Designing a nanobody against a Saprospiraceae DUF2442 protein

A surface that mixes exposed aromatic rings with acidic side chains asks two things of a binder: it must cover the greasy groups, and it must offer hydrogen bonds to the polar ones it cuts off from water. This site on a DUF2442 domain-containing protein from Saprospiraceae poses that problem, largely on loops. Every structure and binding verdict here comes from computation, with no experiment behind it.

The target sequence: MELIWLIKVEYVEDYKLKLFFNDNTIGIVDLRASFHGPIFEPLKEIEYFRKFKLNSWTVEWPNGADFSPEFLHSLAVQNKVELVNK

The starting nanobody: QVQLVESGGGLVQTGDSLRLSCAASGRTISTYVMGWFRQAPGKERELVAAIGTSGSSTYYADFAKGRFTISRDNAKNMLYLRMSSLKPEDTAVYYCAARDVSRIYGPRSFFDYWGQGTQVTVSS

Structure prediction before any mutation:
């Protein structure tokens, strides 16, 4: 498995983010169904969700919640934004 | 499940090179993303470099680019960090870390397994 990380993140709407990966994959992901466990409960509030930041690796929220780049990449691929080297 | 032990640290001079090693046991590292982190006194631990499961994909922090090289030998269950052109600001405890890529959620996508660290001290 190649190393995957985010290089850019943009807010779209609701719980959707546009993600740009180091392998030139670009995709819009809907994260609403992915808020499992106590650390993700604040993200269910839309104003808190919008406080995301890109660190050097992935998207994170002020309470330390994040998603693995590999998981985000798999969601991005499902939504059929441009793929490189499939 | 996997135990990680770093070695190769020590006291060196500005401009020197040094190679850190991380020996893994308990499990093969061939299915783990591996990384090197460092923590200087009074500072937060920071990612230095990361390497994919096969070794063909790497990431370097800005301060490491051009000076440090991460590599792995899955047959020997080893991770390496070659550091060159060392500076006093590279002084830190260096940690080997492993990430199970099946982990989907969690704070800061941090690595799951950590070594105890090896001290690198670079004198002027």
């Amino acid at each position: 498995m190649e190393l995957i990380w985010l290089i850019k993140v943009e807010y779209v709407e609701d719980y959707k983010l546009k993600l740009f990966f180091n392998d030139n994959t670009i995709g819009i992901v809907d994260l609403r169904a992915s808020f499992h466990g106590p650390i993700f409960e604040p993200l269910k509030e839309i104003e808190y969700f919008r406080k995301f930041k890109l660190n050097s690796w992935t998207v994170e929220w002020p309470n330390g919640a994040d998603f693995s780049p590999e998981f985000l990449h798999s969601l991005a691929v499902q939504n059929k934004v441009e793929l490189v080297n499939k | 499940q996997v135990q990680l032990v770093e070695s190769g640290g020590g006291l060196v001079q500005t401009g020197d090179s040094l190679r850190l090693s991380c020996a893994a046991s308990g499990r093969t590292i061939s299915t783990y993303v591996m990384g090197w982190f460092r923590q200087a006194p009074g500072k937060e631990r920071e990612l230095v470099a990361a390497i994919g499961t096969s070794g063909s994909s790497t990431y370097y922090a800005d301060f490491a680019k051009g000076r440090f090289t991460i590599s792995r030998d899955n047959a020997k269950n080893m991770l390496y960090l070659r550091m060159s052109s060392l500076k006093p600001e590279d002084t830190a405890v260096y940690y080997c870390a492993a990430r199970d890529v099946s982990r989907i959620y969690g704070p800061r996508s941090f690595f799951d397994y950590w070594g105890q660290g090896t001290q690198v001290t670079v004198s002027s």

Numbering is sequential along each chain and follows no antibody scheme. At the start, the binder's CDR2 lies against target M1, E2, L3 and W5, while binder L47, A50 and R99 touch target W57. CDR3 also reaches the target stretch from D66 to F71. Each design is built from and compared with the reference, the best design so far, which is initially this nanobody.

The first design carries T58W in CDR2, where threonine only grazes target L3 and W5. Predicted binding is about the same, so the reference stands. The tryptophan merely brushes L3, suggesting that its bulk finds little to cover.

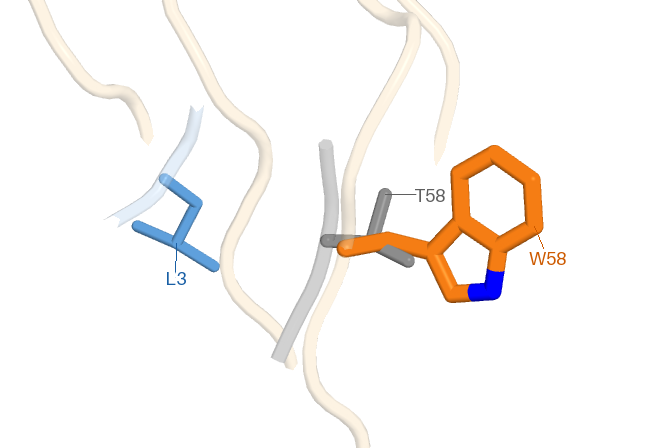
T58W beside target L3, with the old side chain gray, the new one orange and the target blue. These views use one predicted model apiece and draw its polar contacts as dashes; only those that persist from model to model count as bonds in the text.

Next door, Y59R replaces a tyrosine that rests on target W5. This design is predicted to bind better and becomes the reference. The arginine keeps W5, reaches target W57 and hydrogen bonds to the backbone of target S56, while binder F110 gains contact with target P69. Arginine probably suits this spot because it can lie along aromatic rings while its tip donates hydrogen bonds.

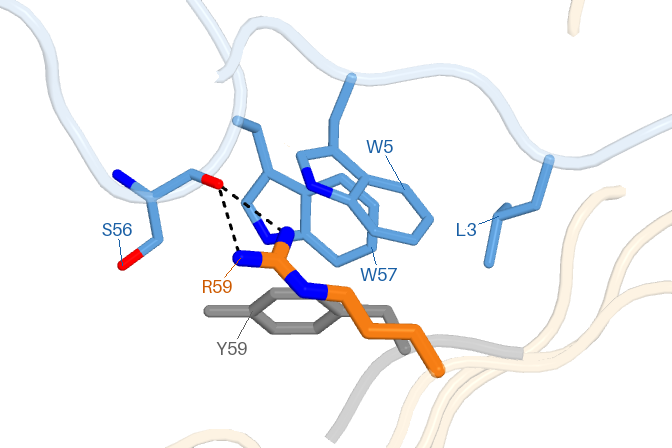
Y59R with target L3, W5, S56 and W57.

In CDR3, P107Y replaces a proline that now lightly touches target I39, G64 and D66. The replacement is predicted to stabilize the complex and is carried forward. The tyrosine settles against I39, and binder F111 meets target W57, although binder Y105 leaves target H36. The benefit may come from the added packing or from freeing the loop of proline's constraint.

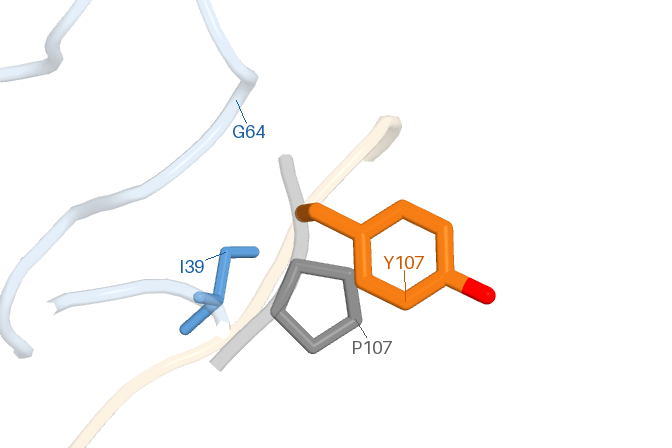
P107Y with target I39 and G64.

F110S removes a CDR3 ring that sits against target W57 and P69. The design is predicted to bind worse and is set aside. Serine makes only faint contact with target D66, binder Y107 leaves target I39, and binder T53 loses its backbone pairing with target M1. In this setting, nothing seems to make up for the lost ring.

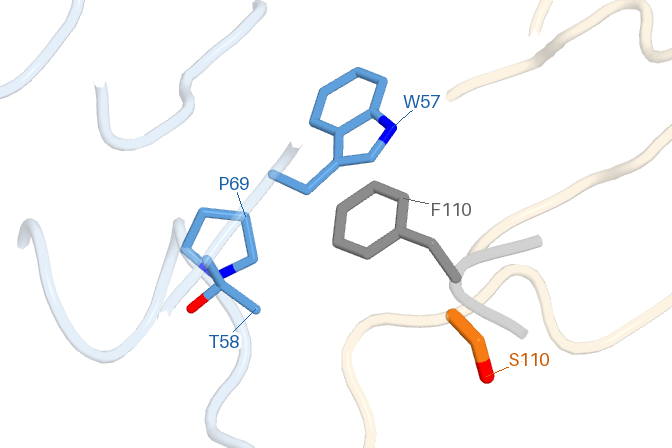
F110S with target W57, T58 and P69.

V101T puts a hydroxyl on a CDR3 side chain that touches target M1. Predicted binding hardly moves, and valine stays. Threonine makes the same contact, probably because the two residues have nearly the same shape.

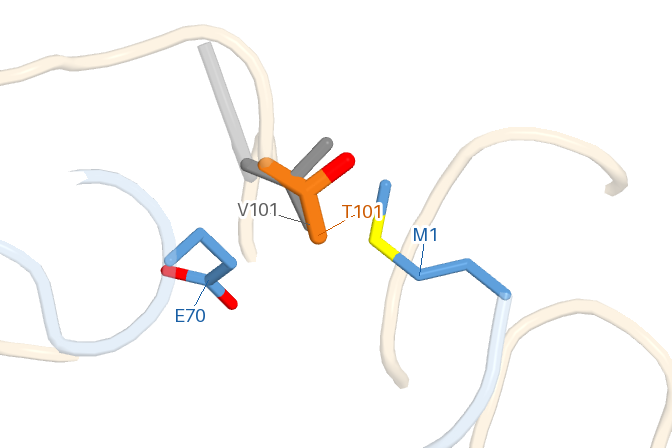
V101T with target M1 and E70.

R59Y restores the original tyrosine in place of the arginine that spans target W5 and W57 and bonds to the target S56 backbone. It is predicted to destabilize the complex greatly and is dropped. The binder can no longer be placed with confidence, so no contacts explain why the penalty is so large.

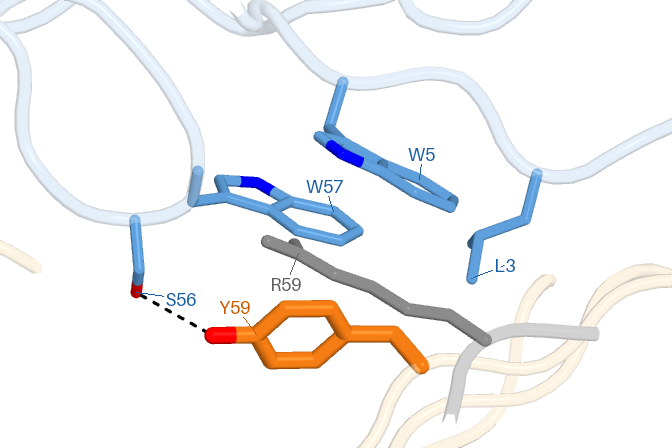
R59Y with target L3, W5, S56 and W57.

T53P alters a CDR2 threonine that hydrogen bonds to the backbone of target M1. The design is predicted to bind about as well as the reference, which stays. Proline, lacking both an amide hydrogen and a hydroxyl, gives up those bonds and leans on M1 instead. That packing may offset the loss.

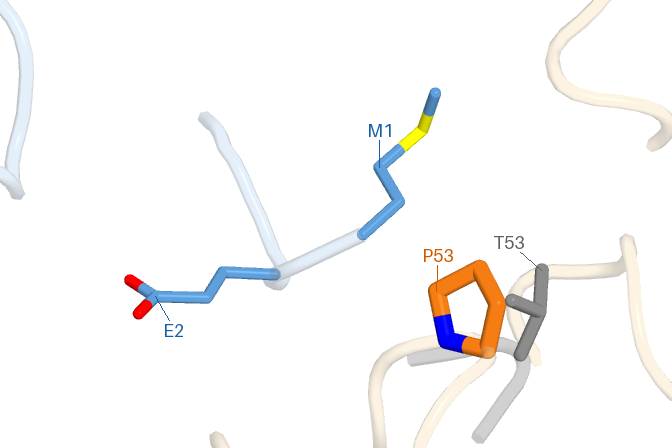
T53P with target M1 and E2.

S54L/I104R changes a CDR2 serine that skims target M1 and a CDR3 isoleucine that touches target F71 and pairs backbones with target S68. Predicted binding is essentially unchanged, and neither replacement is kept. Leucine stays at the fringe, while arginine preserves both contacts and adds backbone bonding to S68. Main-chain bonds and a long side chain plausibly let it stand in for isoleucine.

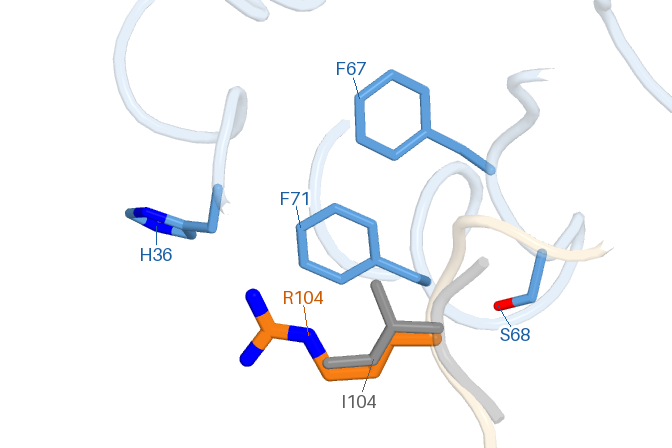
I104R with target H36, F67, S68 and F71.

R59I puts a branched hydrocarbon where arginine contacts target W5, W57 and the S56 backbone. This design is predicted to bind far worse and is discarded. No reliable arrangement of the complex emerges, but isoleucine lacks arginine's reach and hydrogen-bonding tip, so greasiness alone seems insufficient here.

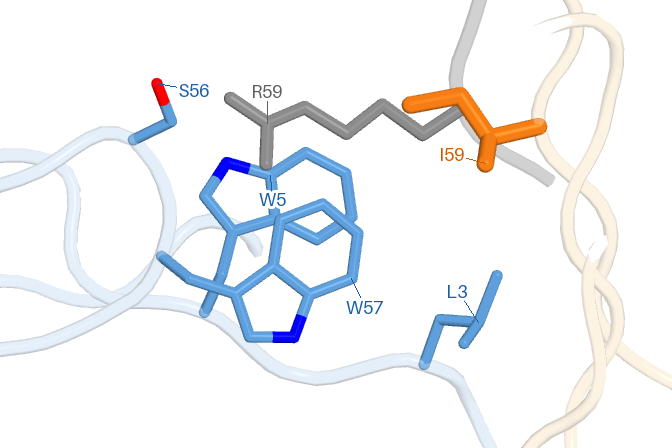
R59I with target L3, W5, S56 and W57.

R99N replaces the CDR3 arginine that forms a salt bridge with target E70. A large destabilization is predicted, and the reference holds. Asparagine scarcely reaches E70, and backbone pairings disappear between binder T53 and target M1 and between binder I104 and target S68. A short, neutral side chain probably leaves this part of the loop without an anchor.

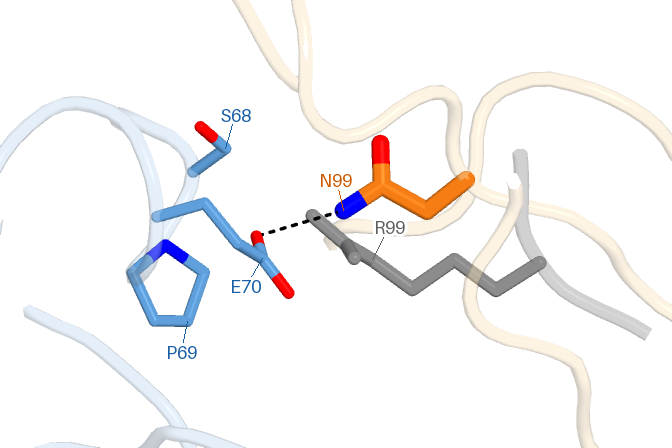
R99N with target S68, P69 and E70.

R99Y/F110S replaces both the arginine paired with target E70 and the phenylalanine lying on target W57 and P69. The design is predicted to bind far better, and both replacements enter the reference. The binder shifts, with Y99 hydrogen bonding to target W57 and E70 and resting against both and against target S68. Binder S110 bonds to target D66 through its backbone and side chain and also touches S68. Binder R108 now pairs backbones with S68 and lies on target F71, while binder T53 loses its bonds to target M1 and binder R59 leaves W57.

Since F110S alone is unfavorable, its effect evidently depends on context. Perhaps the small serine makes room for the tyrosine to take over at W57. R99Y is not tested alone, so the credit belongs to the pair.

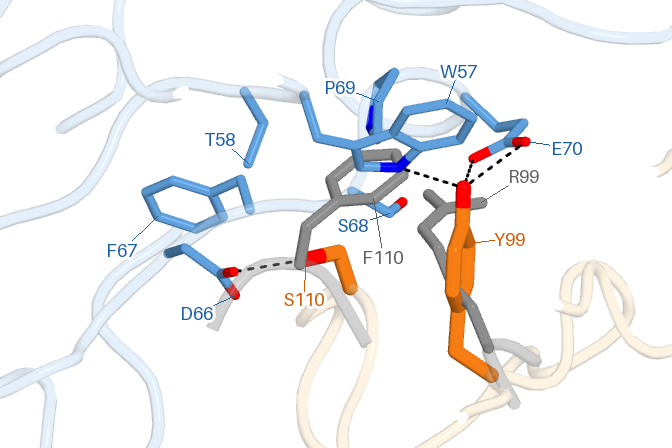
R99Y/F110S, with the old binder laid onto the new pose, among target W57, D66, S68, P69 and E70.

S57Y/R108K changes a CDR2 serine that touches target E2 and L3 and bonds to the L3 backbone, along with the arginine at target S68 and F71. The prediction is level with the reference, which is retained. Tyrosine keeps only E2, and lysine loses F71 but keeps and extends the backbone bonding to S68. Position 108 may matter chiefly for its main chain, though the replacements could also offset each other.

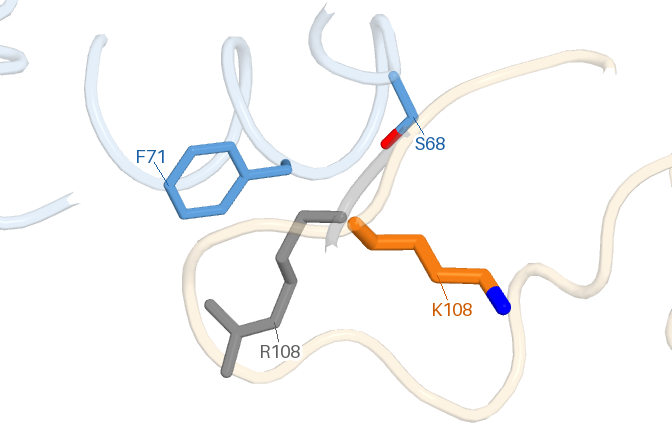
R108K with target S68 and F71.

R59D/Y107Q replaces the arginine on target W5 and the target S56 backbone, plus a tyrosine that has no stable target contact since the shift. Predicted binding is worse, so neither is adopted. Aspartate still touches W5 but loses the backbone bond, and glutamine finds no lasting partner. A short, negative side chain facing an acidic target is the likelier cause, but the two effects are not separated.

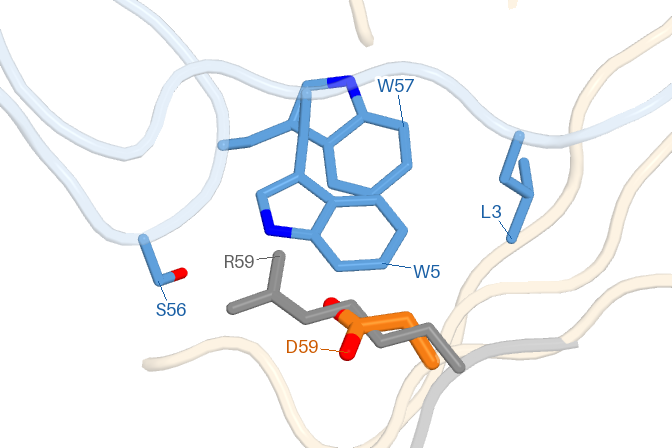
R59D with target L3, W5, S56 and W57.

S54A removes a CDR2 hydroxyl from a residue that now hydrogen bonds to target E2. The complex is predicted to be about as stable as before, and serine remains. Alanine makes no persistent contact, which suggests that the bond is worth little more than the bonds to water that replace it.

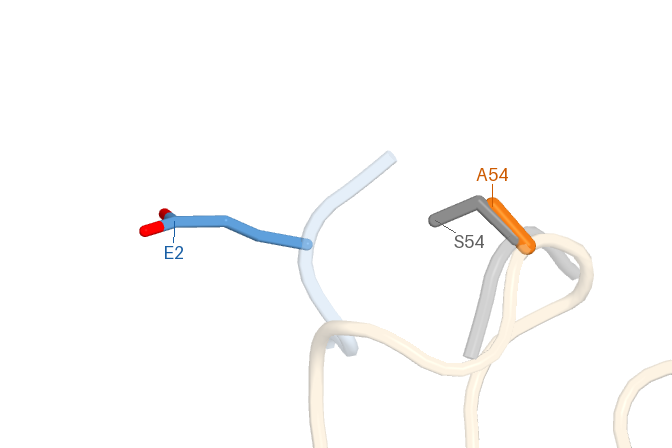
S54A with target E2.

I51A/Y99F trims a CDR2 isoleucine that grazes target L3 and takes the hydroxyl from the tyrosine engaging target W57, S68 and E70. The design is predicted to bind far worse and is not kept. Alanine still grazes L3, but phenylalanine has no steady hold on the target, the binder moves, and its R108 leaves target S68 and F71. The missing hydroxyl is the natural suspect, although I51A could also disturb the nanobody's own packing.

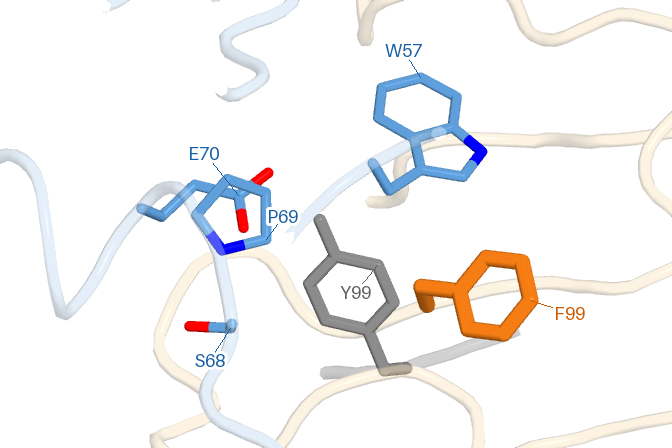
Y99F with target W57, S68, P69 and E70.

S110G strips the side chain from the serine that bonds to target D66 and touches target S68. This is predicted to destabilize the complex, so serine stays. Glycine retains only the backbone bond to D66. The serine side chain thus appears to contribute more than smallness, and glycine may also loosen the loop.

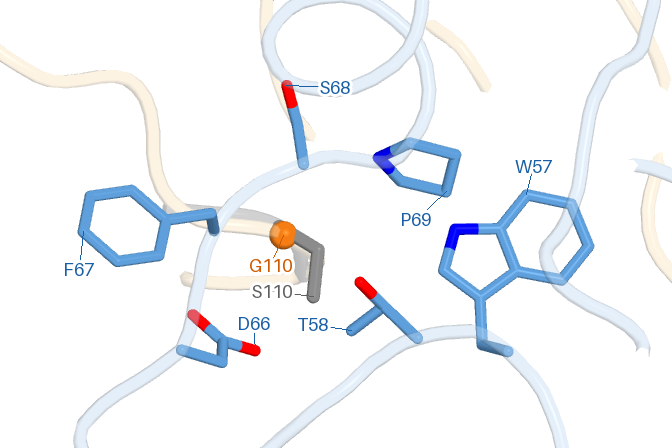
S110G with target W57, D66 and S68 among its neighbors.

R59Y/S110Y puts tyrosines in place of the arginine at target W5 and S56 and the serine at target D66 and S68. Much worse binding is predicted, and the reference is unchanged. Both tyrosines find partners: Y59 touches target W5 and W57 and bonds to target S56, while Y110 bonds to W57 and lies against it and target T58, S68 and P69. However, the bonds from position 110 to D66 vanish, and binder Y99 loses W57 and S68. The rings at 99 and 110 probably compete for space, though R59Y, unfavorable alone earlier, may share the blame.

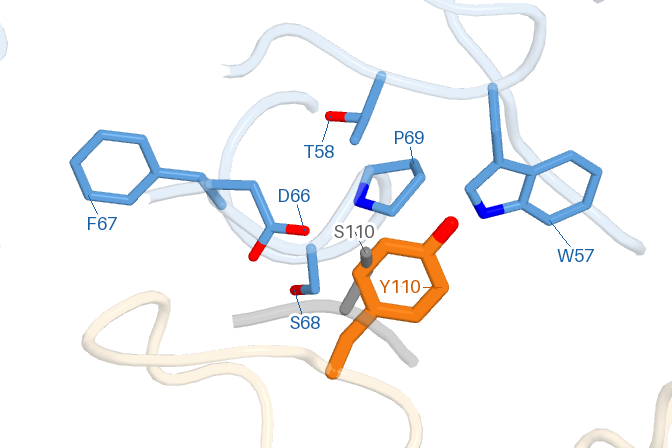
S110Y with target W57, T58, D66, S68 and P69.

F111M exchanges a CDR3 ring resting on target W57 for a flexible chain. The replacement is predicted to destabilize the complex severely and is rejected. Methionine makes no stable contact, and the binder shifts, breaking the backbone bonds from its R108 to target S68 and its S110 to target D66. The flat ring likely braces CDR3 in position.

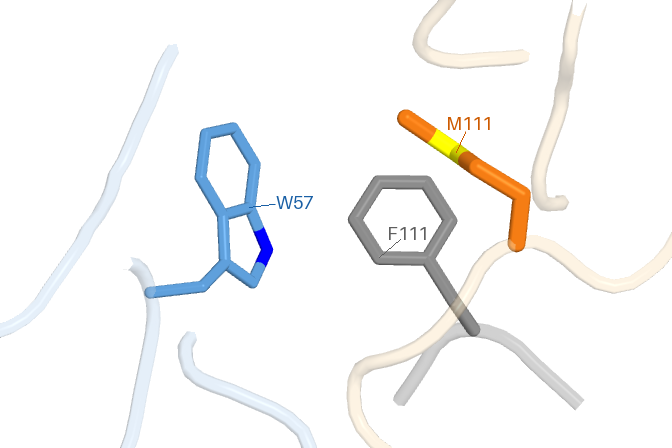
F111M with target W57.

Y99W enlarges the tyrosine that bonds to target W57 and E70 and touches target S68. This design is predicted to bind far worse, and tyrosine is retained. Tryptophan only skims E70, the binder shifts, and the same backbone bonds from its R108 and S110 are lost. The indole is probably too bulky and cannot reproduce the hydroxyl's geometry.

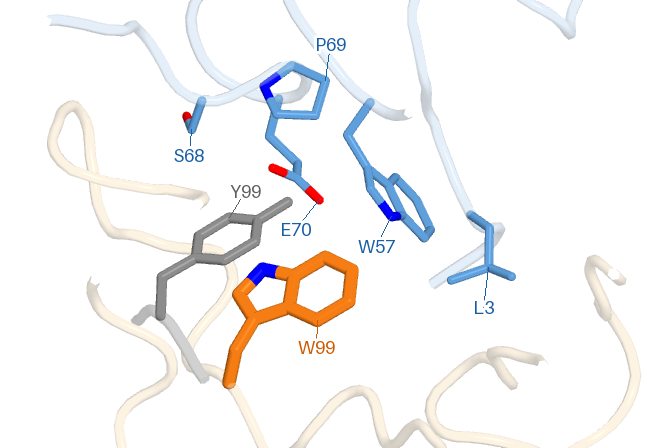
Y99W with target L3, W57, S68, P69 and E70.

The best design overall is Y59R/R99Y/P107Y/F110S. It is predicted to bind far better than the start, and its interface is modelled with confidence.

Its sequence: QVQLVESGGGLVQTGDSLRLSCAASGRTISTYVMGWFRQAPGKERELVAAIGTSGSSTRYADFAKGRFTISRDNAKNMLYLRMSSLKPEDTAVYYCAAYDVSRIYGYRSSFDYWGQGTQVTVSS

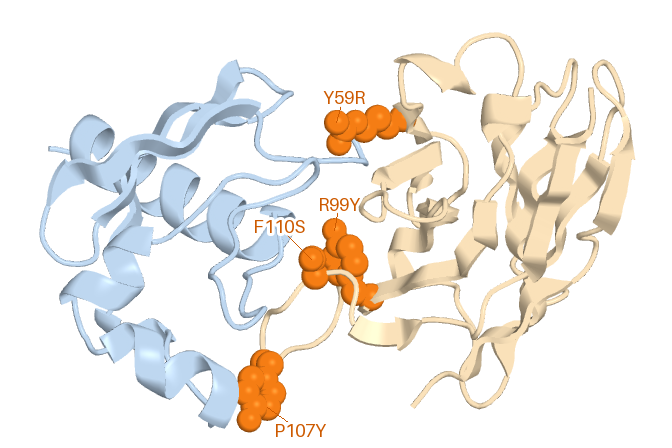
The whole final complex, with the target pale blue, the binder pale orange and the side chains that differ from the start as orange spheres.

The predictions favor a binder that surrounds target W57 and supplies hydrogen bonds to target D66, S68 and E70. Binder V33, L47, A50 and F111 provide the nonpolar cover for W57, with the ring at 111 preferred over methionine. At the center, they favor tyrosine at binder position 99, linking W57 to E70, together with serine at 110 to engage D66. Binder position 59 is best served by arginine, lying on target W5 and reaching the target S56 backbone, while position 108 appears mainly to need its backbone paired with S68. Tyrosine at 107 helps before the shift, but its final role is unclear.

Binder positions 53, 54, 57, 58, 101 and 104 tolerate the replacements tried, in the settings tested, without predicted gain. The choices to avoid are tyrosine, isoleucine and probably aspartate at 59, and asparagine, tryptophan and probably phenylalanine at 99. At 110, the predictions disfavor serine while 99 is still arginine, and glycine or, probably, a bulky ring once 99 is tyrosine, so these two positions are best chosen together.